# Reading a PqiC minibinder, substitution by substitution

Our target is PqiC, an intermembrane transport lipoprotein from Escherichia coli: CSSGEINKNYYQLPVVQSGTQSTASQGNRLLWVEQVTVPDYLAGNGVVYQTSDVKYVIANNNLWASPLDQQLRNTLVANLSTQLPGWVVASQPLGSAQDTLNVTVTEFNGRYDGKVIVSGEWLLNHQGQLIKRPFRLEGVQTQDGYDEMVKVLAGVWSQEAASIAQEIKRLP

We start from this 63-residue minibinder: SPSPELVRRIKARIRELYDQGYDPETIFTFLVVDFFYPSQDEVLFIVMARLAREEIAEFDAAQ

Predicted structure:
């Protein structure tokens, strides 16, 4: 161990704010982002870095400022709100006419190969129709550090949010 | 970021292990023992992984 003072860093995923809210047409479309779940190795406070195909390091000094699953849900709601004009997107139930979205994240970490990985699947209940899609997205970490890793992870997560929004926009 | 002197030490160790015939995963394991374990600096995982990739690719290309 280092003999000096060890500073801890706390990270929030940045929320993508792509300008002002669009001027939506009249819309009563409701989306409840009910749950974003993470596996146990992502559920602790430490930012996760994969060191081999099967080994992970959970950081002791580079920590999520709040639980990762909460951050993922909150940023997803924010990103989808920006991407879905005419929809009300929320983390709480909205009413009986609402669509529901549930996301299971399976990977959300940096990797020894210089990439970050965001993977999982989402399940949308659209008026009784169930739509399930897997995702596996990668980003490239070109600068060292946990702060850069978090920024790249957030960007990839935002790309997934945009993909979900595109699927939702196609619904009748 | 690690100091330039530390980076030179890491690079020298990568060369040494490469010349002994170790594969990249084993090289990385030695680096963790040699540099991360004594310092407990978590950023070194990221830095050493990048340096190993870059140096080994360079050494392979020079063969």
């Amino acid at each position: 161990c280092s003999s000096g003072e060890i500073n801890k860093n706390y990270y929030q995923l940045p929320v993508v704010q792509s300008g002002t809210q669009s001027t939506a047409s009249q819309g009563n479309r409701l989306l409840w982002v009910e749950q974003v779940t993470v596996p146990d190795y992502l559920a602790g406070n430490g930012v996760v870095y994969q060191t081999s195909d099967v080994k992970y390091v959970i950081a002791n000094n580079n920590l999520w400022a709040s639980p990762l699953d909460q951050q993922l849900r909150n940023t997803l709601v924010a990103n989808l709100s920006t991407q879905l004009p005419g929809w009300v997107v929320a983390s709480q139930p909205l009413g009986s006419a609402q669509d529901t979205l549930n996301v299971t994240v399976t990977e959300f970490n940096g990797r020894y190969d210089g990439k970050v990985i965001v993977s999982g699947e989402w399940l949308l209940n659209h008026q009784g129709q169930l739509i399930k899609r897997p995702f596996r997205l990668e980003g490239v970490q070109t600068q060292d550090g946990y702060d850069e890793m978090v920024k790249v992870l957030a960007g990839v997560w935002s790309q997934e949010a945009a993909s979900i929004a595109q699927e939702i926009k196609r619904l009748p | 970021s690690p100091s330039p002197e530390l980076v030179r030490r890491i690079k020298a160790r990568i060369r040494e292990l490469y010349d002994q015939g170790y594969d990249p995963e084993t090289i990385f394991t030695f680096l963790v023992v040699d540099f991360f374990y004594p310092s407990q600096d978590e950023v070194l995982f990221i830095v050493m992984a990048r340096l190993a990739r870059e140096e080994i690719a360079e050494f392979d290309a020079a063969q």

The site on PqiC combines strand residues, including Tyr49, Thr51 and Val57, with loops around Asn60, Tyr112 and Asp144, and helical Tyr146 and Met149. The binder meets it mainly through helix 3, with helix 2 alongside.

All structures here are computed, so every binding effect is a prediction rather than a measurement. Each round modifies the best design so far, which we call the parent sequence.

## 1. Arg53→Tyr

We begin on helix 3, where binder Arg53 hydrogen-bonds to the backbone of target Tyr112 and rests against Asp113. Tyrosine leaves us with about as good a predicted binder, so the parent sequence stays. The ring lies against both target residues, and hydrogen bonds gained elsewhere may offset the one it loses.

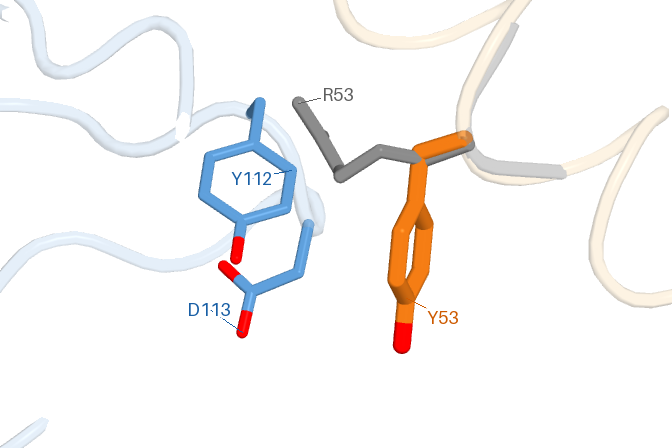
Arg53→Tyr beside target Tyr112 and Asp113, with the old binder overlaid on the new pose, the old side chain gray, the new orange and target residues blue. The close-ups each come from a single predicted structure, whose polar contacts are dashed; some don't hold up in repeat predictions, and the text doesn't count them.

## 2. Val47→Lys

Binder Val47, on helix 3, touches target Asp144. With lysine there, the binder's hold is expected to loosen, and we keep valine. No reliable pose emerges to explain why, but a nearby acid evidently does not guarantee a welcome for positive charge.

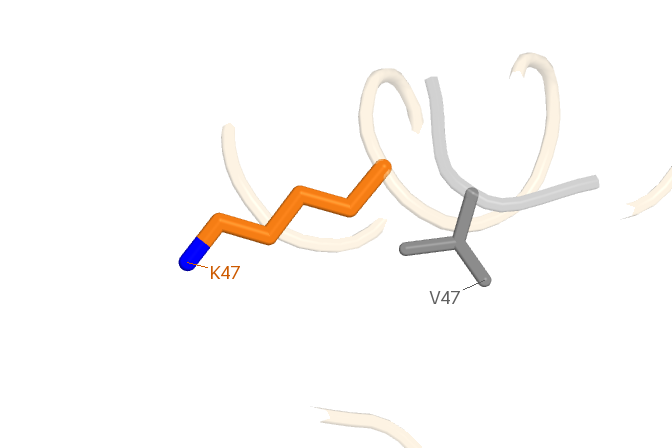
Val47→Lys, with the old binder overlaid on the new pose and no target residue near enough to draw.

## 3. Pro24→Leu and Phe28→Val

Now turn to helix 2, where binder Pro24 has no steady partner and Phe28 leans on target Thr51. This form is predicted to perform far better than the parent sequence, and replaces it. Leu24 meets target Tyr112, Val28 only grazes Thr51 and Tyr112, and binder Glu25 now reaches target Tyr112 and hydrogen-bonds to the Asp53 backbone. Less bulk and a new hydrophobic contact may seat the helix better, though we cannot divide the credit.

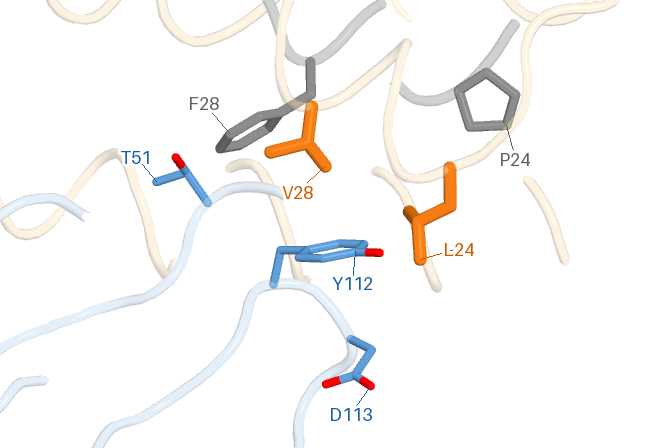
Pro24→Leu and Phe28→Val with target Thr51, Tyr112 and Asp113.

## 4. Val33→Arg and Ala62→Lys

Neither binder residue, on helices 2 and 3 respectively, consistently touches PqiC. With both substitutions in place, modelled engagement is worse, and we drop them. The new side chains also find no steady partner, while binder Glu42 loses contact with target Tyr146. The contacts offer little further explanation.

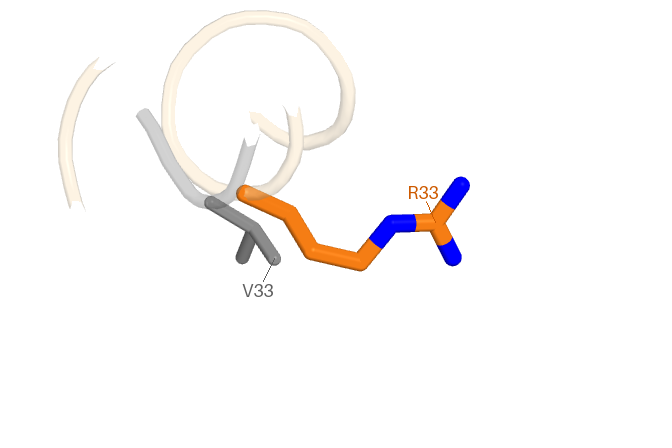
Val33→Arg, with no target residue near enough to draw.

## 5. Glu25→Trp and Ile46→Trp

Binder Glu25 lies against target Ser52, Asp53 and Tyr112. Binder Ile46, on helix 3, sits among target Tyr49, Asp144, Gly145, Tyr146 and Met149. The predicted outcome is a large loss of affinity, so the parent sequence stands. There is no trustworthy pose; one or both indole rings may be too bulky.

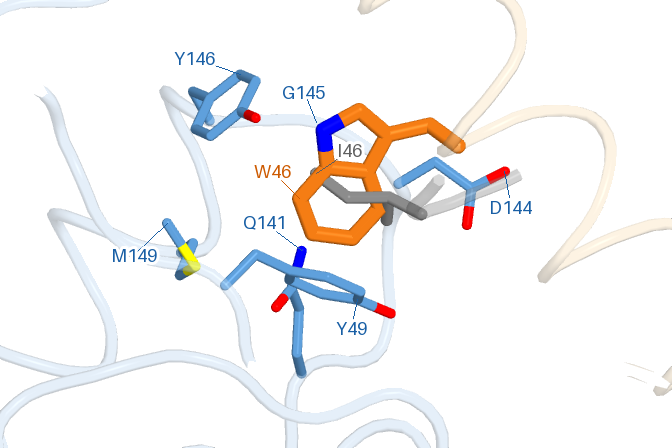
Ile46→Trp with target residues including Tyr49, Tyr146 and Met149.

## 6. Tyr37→Glu and Phe45→Pro

Binder Tyr37, on helix 2, brushes target Lys55, while Phe45, on helix 3, covers target Tyr49, Thr51 and Val57. These substitutions leave a far weaker predicted binder, and neither is kept. The pose is uncertain. Proline could distort the helix and give up hydrophobic packing, although the glutamate may contribute too.

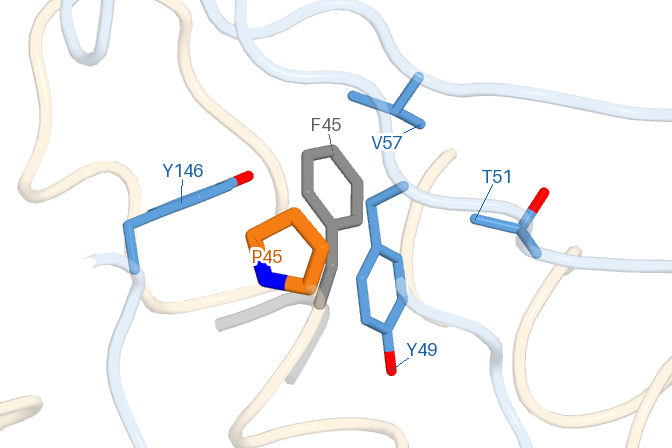
Phe45→Pro with target Tyr49, Thr51, Val57 and Tyr146.

## 7. Glu25→Asn and Val43→Leu

Binder Glu25 hydrogen-bonds to the backbone of target Asp53, close to that residue's own negative charge. Binder Val43, on helix 3, skims target Tyr146. Provided both substitutions are present, the hold is predicted to loosen, so we pass on them. Asn25 retains glutamate's contacts, and Leu43 lightly touches target Asp144, Gly145 and Tyr146. An apparent repulsion is gone, so these contacts do not explain the loss.

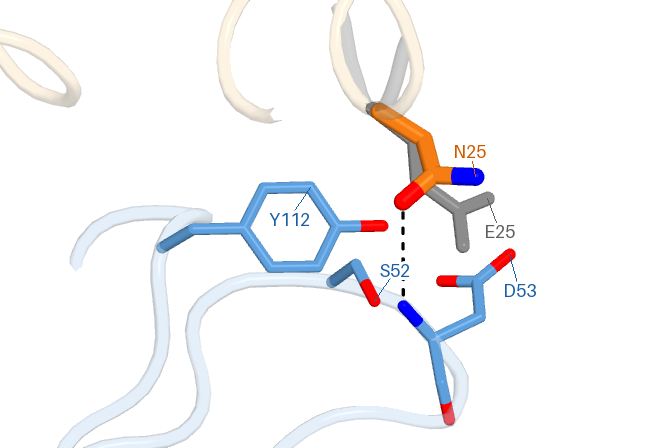
Glu25→Asn with target Ser52, Asp53 and Tyr112.

## 8. Phe45→Leu

We return to binder Phe45, lying across target Tyr49, Thr51 and Val57. The leucine form performs far better in the predictions and becomes the parent sequence. Leu45 keeps target Tyr49 and Val57, while binder Val32 gains target Thr51 and binder Phe36 gains target Val57. A smaller, helix-friendly hydrophobic residue plausibly lets helix 2 settle onto the strands.

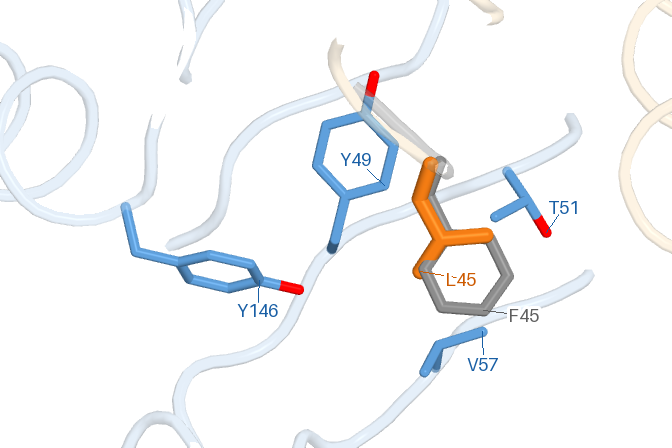
Phe45→Leu with target Tyr49, Thr51, Val57 and Tyr146.

## 9. Asp23→Ser

Binder Asp23 occupies a loop, without lasting target contact. With serine in place, PqiC is predicted to be engaged about as well, and aspartate stays. Serine finds no partner either, which probably explains the indifference, although binder Val43 loses its packing against target Tyr146.

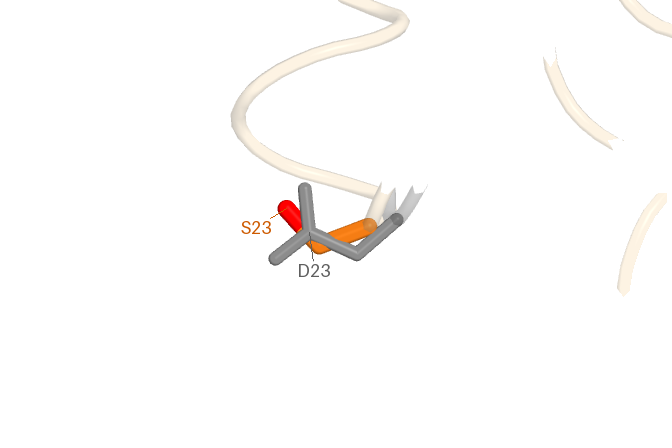
Asp23→Ser, with no target residue near enough to draw.

## 10. Val43→Asn

In the current parent sequence, binder Val43 rests on target Tyr146. For asparagine, the prediction is a slight gain of affinity, and we carry it forward. Asn43 only brushes target Gly145 and Tyr146. A polar group may suit this edge of the interface, but no new hydrogen bond accounts for the gain.

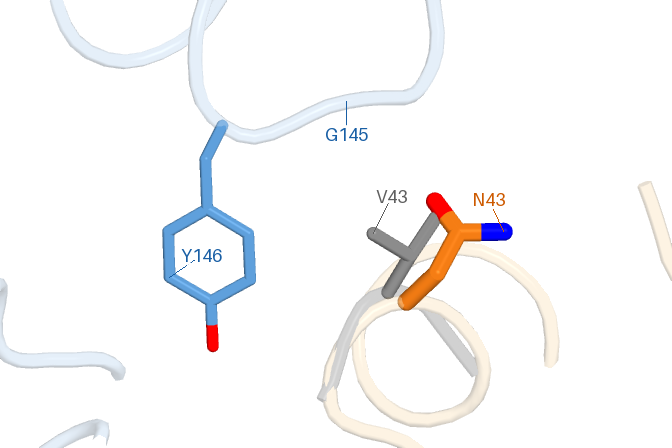
Val43→Asn with target Gly145 and Tyr146.

## 11. Ile46→Met

Binder Ile46 nestles among target Tyr49, Asp144, Gly145, Tyr146 and Met149. Methionine leaves predicted binding about the same, so isoleucine remains. The flexible hydrophobic chain meets the same partners and probably does the same job.

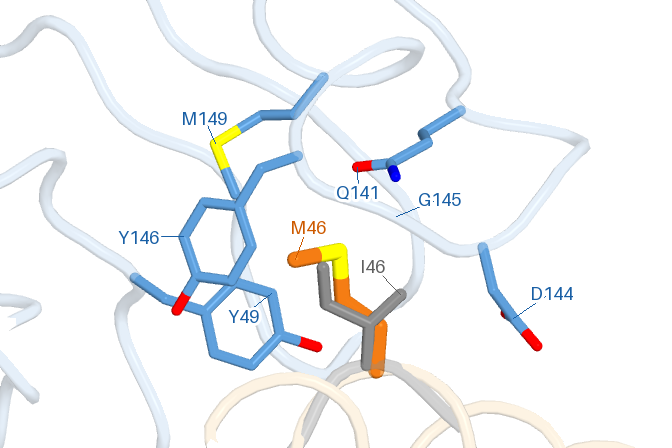
Ile46→Met with target residues including Tyr49, Tyr146 and Met149.

## 12. Val32→Ser and Arg50→Asn

Binder Val32 contacts target Thr51, and binder Arg50, on helix 3, forms a salt bridge with target Asp144. Given both substitutions, the hold is expected to loosen greatly, and we discard them. Ser32 scarcely reaches Thr51, and Asn50 offers Asp144 a neutral hydrogen bond. Lost charge pairing, reduced packing or both could be responsible.

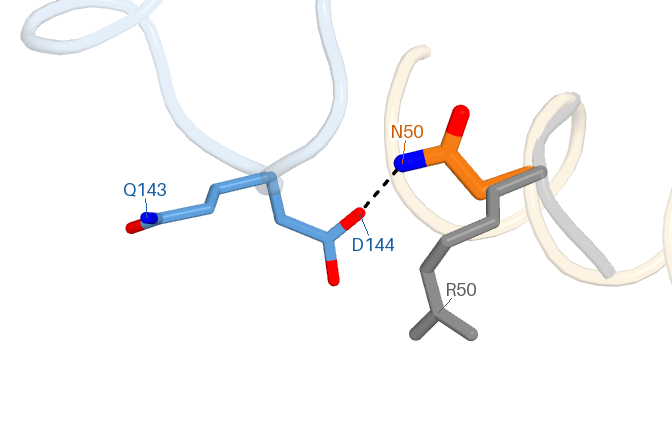
Arg50→Asn with target Gln143 and Asp144.

## 13. Ile46→Pro and Phe59→Gln

Binder Ile46 spans the patch from target Tyr49 to Met149, while Phe59, farther along helix 3, has no regular target contact. This form is predicted to perform on a par with the parent sequence, which we retain. Pro46 keeps only target Tyr49 and Tyr146. New hydrogen bonds, from binder Glu42 to target Asn61 and binder Asn43 to target Asn62, may compensate.

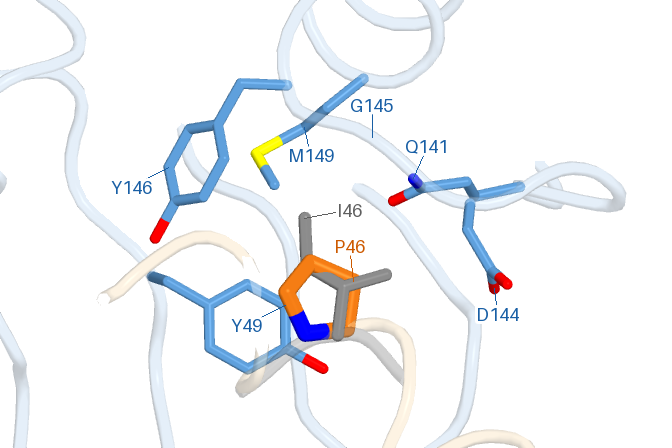
Ile46→Pro with target residues including Tyr49, Asp144 and Tyr146.

## 14. Val32→Thr

Binder Val32 reaches from helix 2 to target Thr51. With threonine in place, computed engagement is about as good, and we stay with valine. The contact becomes glancing, but threonine's similar branched shape may be sufficient.

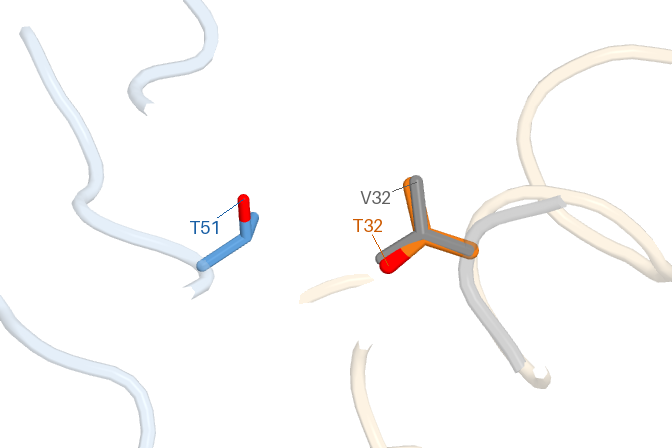
Val32→Thr with target Thr51.

## 15. Ala49→Val and Arg50→His

On helix 3, binder Ala49 sits against target Tyr112, and binder Arg50 pairs with target Asp144. The predicted outcome is a loss of affinity, so neither substitution survives. Val49 adds contact with target Tyr49, while His50 touches Asp144 without a salt bridge. The missing charge pair is a plausible cause, as is extra bulk at binder position 49.

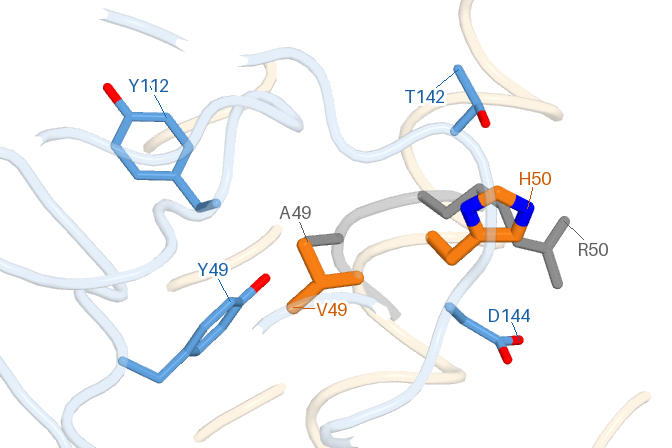
Ala49→Val and Arg50→His with target Tyr49, Tyr112, Thr142 and Asp144.

## 16. Ala49→Met and Arg53→Tyr

Binder Ala49 and Arg53 both meet target Tyr112, and the arginine also touches target Asp113 and Gly114. The pair leaves a far weaker predicted binder, and is set aside. Met49 extends to target Tyr49 and Thr51, Tyr53 lacks arginine's hydrogen bond, and binder Glu25 trades its bond to target Asp53 for a salt bridge with Lys55. Tyrosine alone was neutral in round 1, so we might suspect crowding by methionine, though the parent sequence differed then.

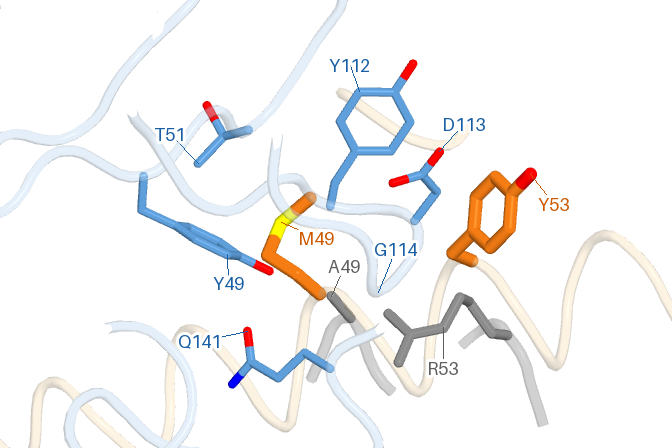
Ala49→Met and Arg53→Tyr with target residues including Tyr49, Thr51, Tyr112 and Asp113.

## 17. Ile46→Phe

Consider binder Ile46 again, beside target Tyr49, Tyr146 and Met149. With phenylalanine present, the modelled hold is about unchanged, and the parent sequence stands. The ring keeps isoleucine's partners and adds target Gln141, while binder Val47 loses target Asp144, perhaps an even trade.

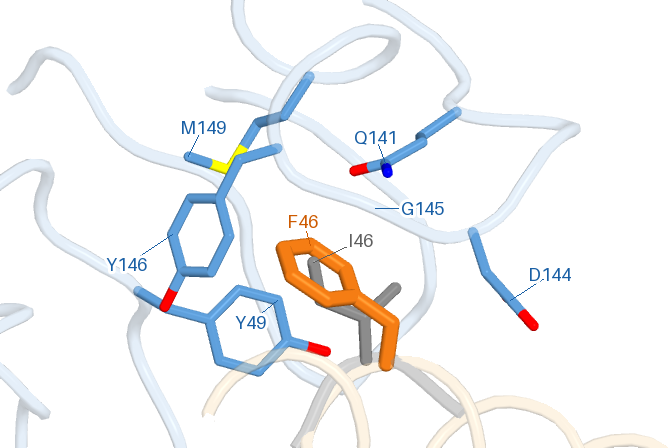
Ile46→Phe with target residues including Tyr49, Gln141 and Tyr146.

## What PqiC asks of a binder

The best design overall is: SPSPELVRRIKARIRELYDQGYDLETIVTFLVVDFFYPSQDENLLIVMARLAREEIAEFDAAQ

It carries Pro24→Leu, Phe28→Val, Val43→Asn and Phe45→Leu. It is predicted to bind far better than the starting design, with a confidently modelled interface.

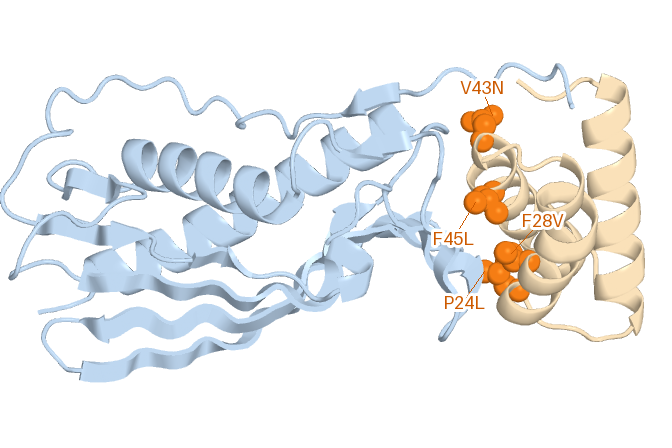
The whole final complex, with the target pale blue, the binder pale orange and side chains that differ from the start as orange spheres.

So what do the predictions favor? Chiefly, they favor moderately sized hydrophobic side chains on the binder: Leu45 against target Tyr49 and Val57, and Leu24 together with Val28 against target Tyr112. Binder Val32 and Phe36 extend the packing over the strands. Binder position 46 is well surrounded yet tolerant, with isoleucine, methionine and phenylalanine about equal, and even proline tolerated alongside Gln59. At position 43, asparagine has a slight edge over valine.

Around that packing, the favored design keeps polar links. Binder Glu42 hydrogen-bonds to target Asn60 through Asn62, and binder Arg50 pairs with target Asp144. Binder Glu25 and Arg53 bond to the target backbone at Asp53 and Tyr112, although tyrosine could replace Arg53 in the starting design.

The predictions argue against lysine at binder position 47 and a return to phenylalanine at 45. More tentatively, because these substitutions came in pairs, they discourage proline at 45, tryptophans at 25 and 46 together, enlarging Ala49 and giving up the positive charge of Arg50.